Q: The target is ribonuclease P/MRP protein subunit POP5 from Strongyloidea: MVKFKSRYILVEIESVSESKLSLTPTTLFACIAEKVGEFHGDFGFAFVKSGLAVKVVDGDVALIRVESSSEKFVTTVLPFITTVAGFEVTMRSLFIGRSIRACEKFLIRYRRNELHSLLRHAETGIEKKTILKALNSVSGKLSE

The starting minibinder is: SMSVRERFLEMYEAAKELYARTGNPRAKLIVNAMEQMLKINMSDENLEIFMEQHKRYLREELEALQ

Co-folded model of the target and the binder:
Amino acid sequence: MVKFKSRYILVEIESVSESKLSLTPTTLFACIAEKVGEFHGDFGFAFVKSGLAVKVVDGDVALIRVESSSEKFVTTVLPFITTVAGFEVTMRSLFIGRSIRACEKFLIRYRRNELHSLLRHAETGIEKKTILKALNSVSGKLSE
Amino acid sequence: SMSVRERFLEMYEAAKELYARTGNPRAKLIVNAMEQMLKINMSDENLEIFMEQHKRYLREELEALQ
């Protein structure tokens, strides 16, 4: 089995506004590429040409493929991205994996941990029941 | 005097306080960004850039709570 010299950054995107995010791989790529060029100059530009791809954008998560050892080109610029396609956002790297499947497994655990935290702070029986139902149906699938 | 990282941590605590007391969406954005910068061990230069971008907002909002 041959391992690619790629890594996958699982990114969470949170909108500040009530509007539902409708970002695309093209829109997110353009935003990240611009910031990478701004912060990293010629090295960033070279990285963008061949070492960066946005594989999936699925609502509030994105999967970004980077050339191995170049993860910092992306992770260093994420905190400085506050607007994408008119949406005011915050972005953060949740996990960097060797494969898409590793990121999917992490995402399941991450979503379960968030739901457990919500359950601890739930104030009504309806809130608790809703959260418990969600726990039974957690998905981390990113291929679509 | 305080190091860059010590000033950053102080600003981080202030941003968390502002969010906790107001629920302000911009304060939440700042908290999330600062947590990520700590996680990836951001350079002092970039910590300084970030602090400069947000320090006036945080100062003014926290003063408004007094």

Where do they meet?

A: The binder's second helix lies across target strands bearing Glu14, Thr90 and Arg92, and reaches a target helix bearing Thr75, Thr76, Pro79 and Phe80. Its third helix meets target Phe39 and Phe80. All structures and outcomes here are computed, not measured.

Q: Is predicted binding up, down or flat after N32R, Q36E and M42L?

A: Down. Binder Asn32 hydrogen-bonds to target Glu14 and Arg92, Gln36 to the target's Met91 backbone, and the binder's loop residue Met42 rests on target Thr76 and Pro79. The mutant has no reliable placement, leaving the cause open.

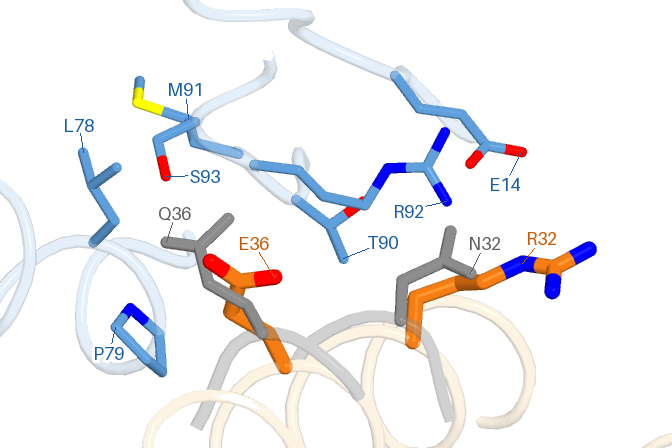
Q36E and N32R near target Glu14 and Arg92, with old side chains gray, new ones orange and target residues blue. In every panel, a dashed line is a polar contact in that particular model; the discussion ignores those that don't recur across predictions.

Q: True or false: I40L with M42L changes predicted binding very little.

A: False; it deteriorates. Binder Ile40 and Met42 cover target Thr75, Thr76 and Pro79. Leucine is also hydrophobic but branches differently and may fit less well. The new pose is uncertain.

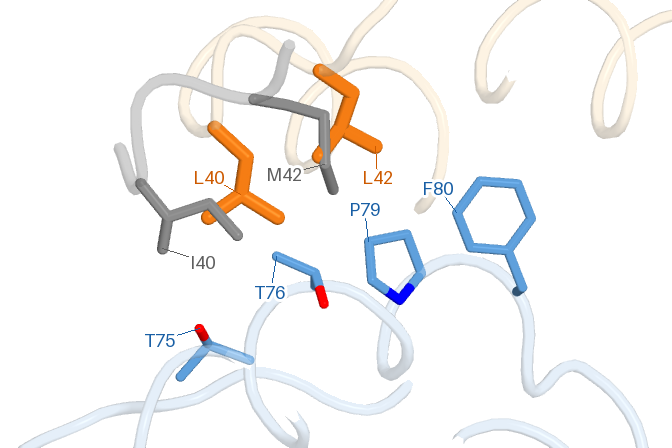
M42L and I40L near target Thr75, Thr76 and Pro79.

Q: Is the target predicted to be bound less tightly after P25M, M37V and Q53Y?

A: Yes, far less, with no dependable pose. Binder Pro25 touches target Val16, Met37 covers target Pro79 and Phe80, and Gln53 grazes that ring. Valine may be too short, or tyrosine too bulky.

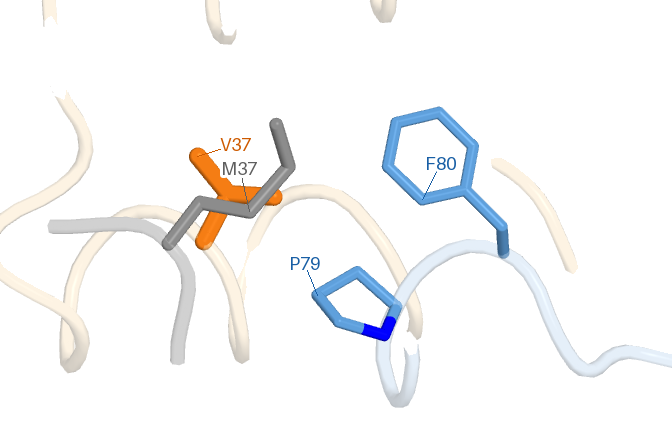
M37V near target Pro79 and Phe80.

Q: Is weaker binding predicted with Q36V, I40L and I49Y?

A: Yes, it is predicted to be much weaker, and the placement is unresolved. Valine's side chain cannot make binder Gln36's hydrogen bond, while tyrosine adds bulk beside target Phe80. Any of the three could contribute.

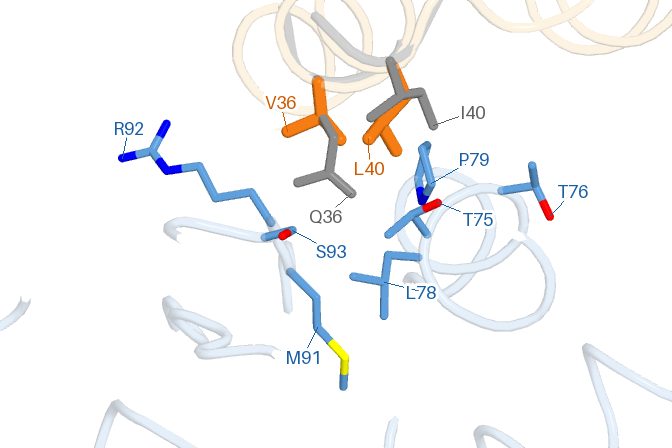
Q36V and I40L, overlaid on the earlier pose, near target Thr75 and Arg92.

Q: Is the R26S, Q53M mutant predicted to be the better binder?

A: Yes, and it becomes the best design so far. Both old residues only skim the target. Binder Ser26 now hydrogen-bonds to target Glu88, and nonpolar Met53 lies against target Phe80. Binder Leu29 also gains contact with target Glu14 and Glu88. Either substitution could supply the benefit.

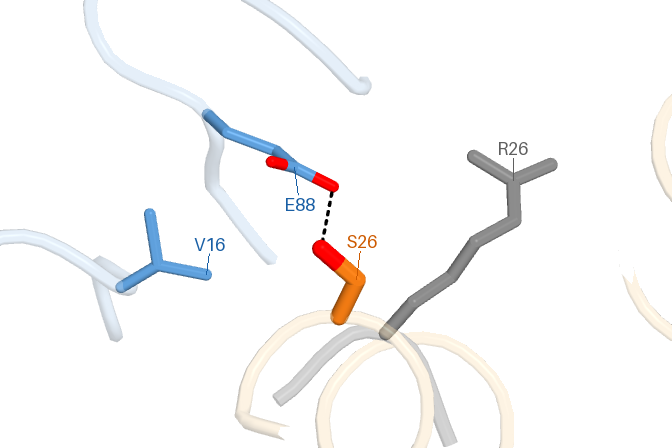
R26S near target Val16 and Glu88.

Q: Is the predicted effect of P25K with Q36E enhancing, neutral or detrimental?

A: Enhancing, so both are kept. Binder Lys25 retains proline's contact with target Val16 and adds a salt bridge to target Glu18. Binder Glu36, like the glutamine in the preceding design, touches target Arg92 and bonds to the Ser93 backbone, but adds a bond to that serine's side chain. Binder Lys39 now reaches the same backbone.

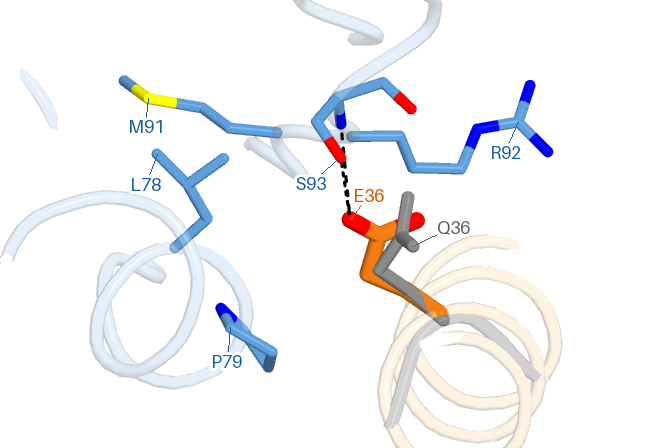
Q36E near target Arg92 and Ser93.

Q: Which way does predicted binding move after A33K and I49V?

A: Sharply down, without a credible pose. Binder Ala33 sits against target Pro79, probably leaving little room for a long, charged lysine. Valine also shortens binder Ile49, which now rests on target Phe80.

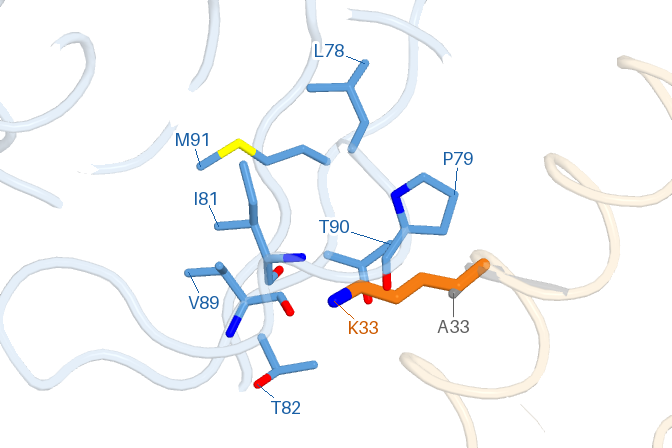
A33K, overlaid on the earlier pose, near target Pro79 and Thr82.

Q: True or false: K28R, M42L and N46R leave predicted binding almost unchanged.

A: False; it deteriorates greatly. Binder Lys28 forms a salt bridge with target Glu14, Met42 covers target Thr76 and Pro79, and Asn46 meets target Phe39 and Phe80. What replaces these contacts is unclear, as the mutant cannot be placed reliably.

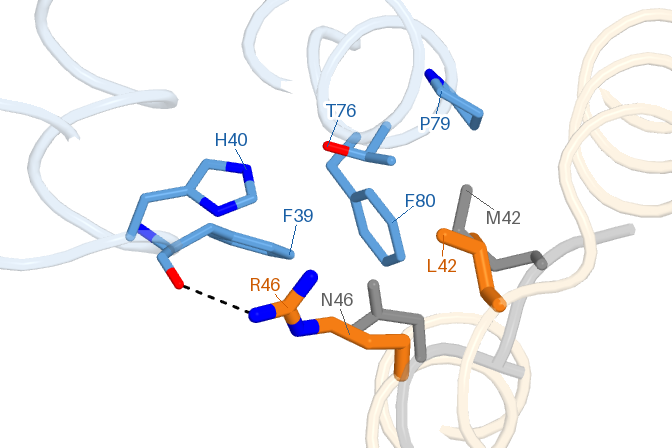
N46R and M42L near target Phe39, Pro79 and Phe80.

Q: Is a looser hold predicted after K28R, I40L and N46R?

A: Yes, far looser. Yet binder Arg28 keeps the bridge to target Glu14, Leu40 still touches target Thr75, and Arg46 meets both target phenylalanines. The contacts don't explain the loss.

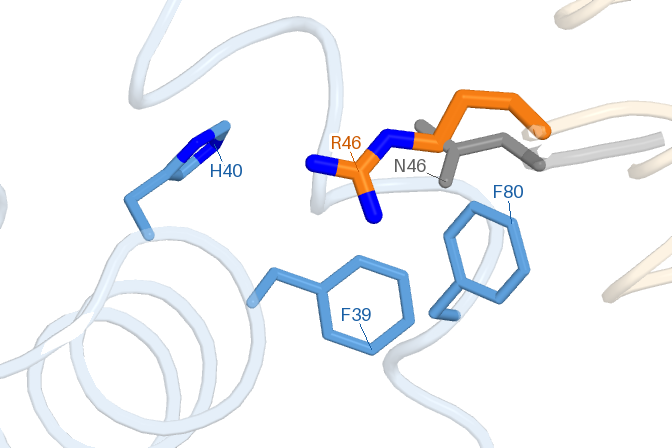
N46R near target Phe39 and Phe80.

Q: Would one expect N32R, M51I and E63A to bind less well than the best design so far?

A: No, better binding is expected, and all three carry forward. At binder position 32, a hydrogen bond to target Glu14 becomes a salt bridge, although the arginine nears the like charge of target Arg92 and binder Leu29 loses a backbone bond to target Thr90. The bridge plausibly helps, but positions 51 and 63, which lack steady target contact, could act indirectly.

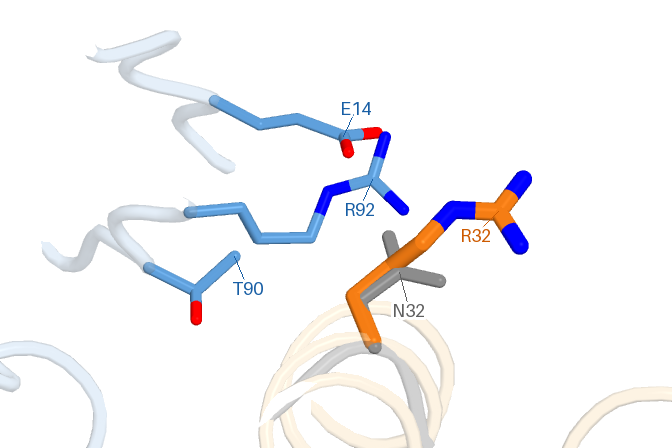
N32R near target Glu14 and Arg92.

Q: Is the M37I, N46R, E48Q mutant predicted to bind better?

A: No, worse. Binder Arg46 gains a bond to the target's Phe39 backbone, but positions 37 and 46 both lose target Phe80, and binder Met42 leaves target Thr76 and Pro79. Small packing gains elsewhere apparently don't compensate. Position 48 has no steady target contact.

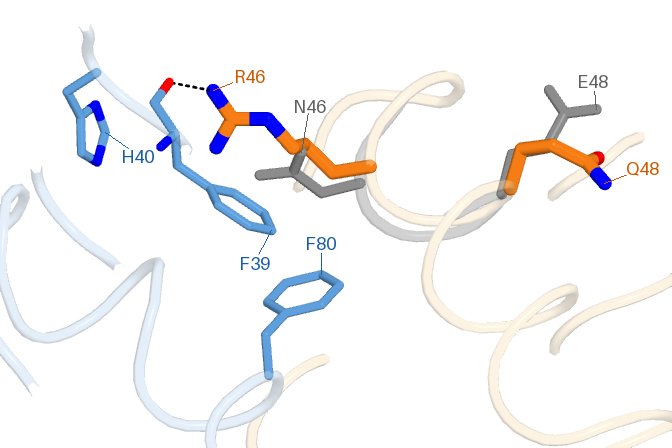
N46R and E48Q with target Phe39 and Phe80.

Q: How would you classify the predicted effect of K39R, I40L and N46R?

A: Neutral, so none is kept. Binder Arg39 adds a bond to the target's Ser93 side chain, and Arg46 one to the target's Thr76 backbone. Binder Leu40, however, only brushes target Thr75, which may offset the gains.

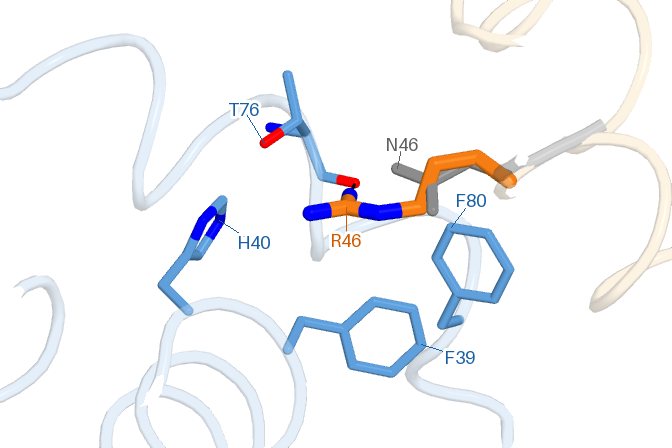
N46R near target Phe39, Thr76 and Phe80.

Q: Up, down or flat for predicted binding after K28R, I40L and M42L?

A: Far down. Binder Arg28 still pairs with target Glu14, Leu40 adds target Pro79, and Leu42 trades that proline for target Phe80. These shifts hardly explain the drop, though K28R and M42L each recur in mutants that lose.

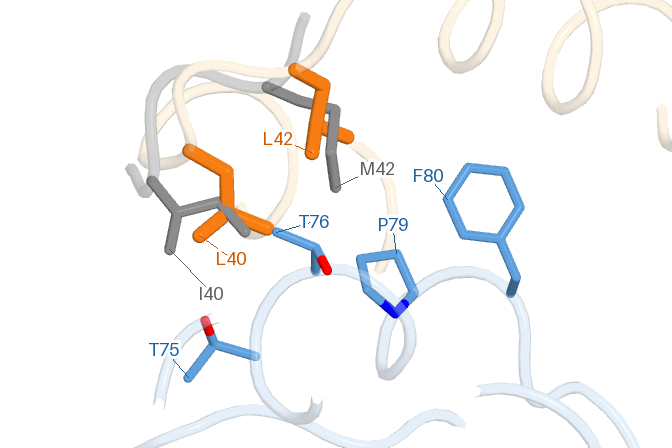
M42L and I40L near target Thr76, Pro79 and Phe80.

Q: True or false: M37I, K39R and N46R make little predicted difference.

A: False; predicted binding improves, and all three stay. Binder Ile37 preserves contact with target Pro79 and Phe80, and Arg39 bonds to the target's Ser93 side chain instead of its backbone. Binder Arg46 keeps both target phenylalanines and bonds to the target's Thr76 backbone, while Met42 gains target Phe80. The same arginines were neutral alongside I40L, suggesting that keeping Ile40, adding Ile37, or both, matters.

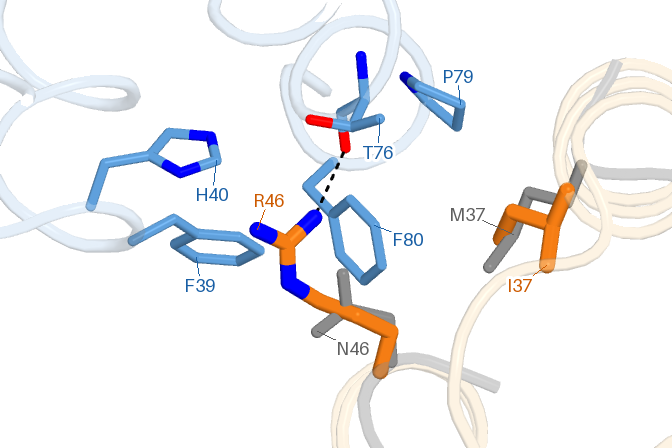
N46R and M37I near target Thr76, Pro79 and Phe80.

Q: Is the target expected to be held less tightly after L29A, R32E and E36P?

A: Yes, far less, with no trustworthy pose. Alanine removes most of binder Leu29, which spans target Glu14 to Val16 and Glu88 to Thr90. Binder Glu32 would probably repel target Glu14, and Pro36 may bend the helix while forfeiting the bonds to target Ser93.

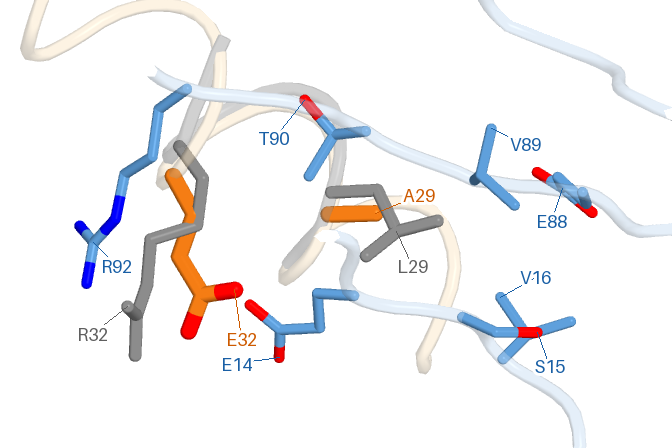
L29A and R32E, overlaid on the earlier pose, near target Glu14, Val16 and Thr90.

Q: Is poorer binding expected from L29Q, I40H and M42V?

A: Yes, it is expected to be much poorer, and the pose is doubtful. Polar residues replace binder Leu29 on the target's strands and Ile40 on target Thr75, while valine lacks Met42's reach. Lost hydrophobic packing is a likely cause.

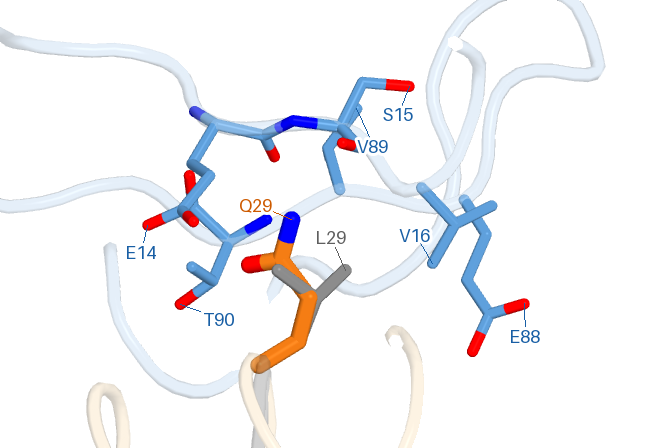
L29Q, overlaid on the earlier pose, near target Val16 and Val89.

Q: Is the R32Q, A33V, R46S mutant the better binder in the predictions?

A: No, far worse, with no settled placement. Glutamine gives up the salt bridge to target Glu14, valine may crowd target Pro79, and serine is probably too short to span target Phe39, Phe80 and Thr76.

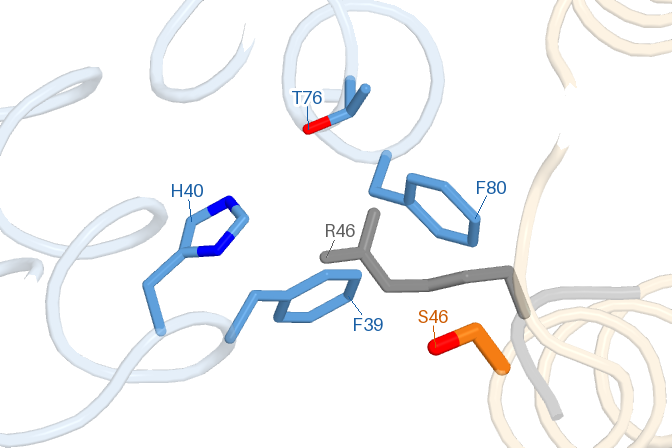
R46S, overlaid on the earlier pose, near target Phe39, Thr76 and Phe80.

Q: Which design is best overall?

A: The one completed by M37I, K39R and N46R, confidently modelled and predicted to bind far better than the start: SMSVRERFLEMYEAAKELYARTGNKSAKLIVRAMEEILRINMSDERLEIFIEMHKRYLREELAALQ

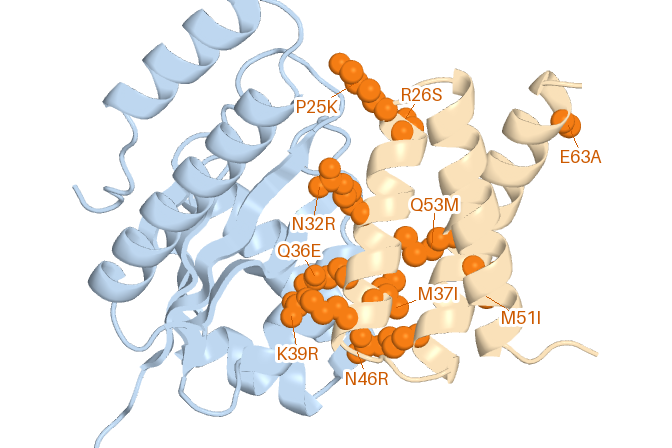
The final complex, target pale blue and binder pale orange, with side chains that differ from the start as orange spheres.

Q: What does this target want from a binder?

A: The predictions favor hydrophobic cover: binder Leu29 on the target's strands, small Ala33 against target Pro79, Ile40 on target Thr75, and Ile37, Met42, Ile49, Phe50 and Met53 around target Phe80.

Around these they favor positive binder side chains facing acids, Lys25 for target Glu18 and Lys28 and Arg32 for target Glu14. Hydrogen bonds run from binder Ser26 to target Glu88, Glu36 and Arg39 to target Ser93, and Arg46 to the target's Thr76 backbone.

They discourage shrinking binder Leu29 or making it polar, enlarging Ala33, removing Arg32's positive charge, and even the mild-looking K28R, I40L and M42L. Every substitution comes in a group, so these individual preferences remain inferences.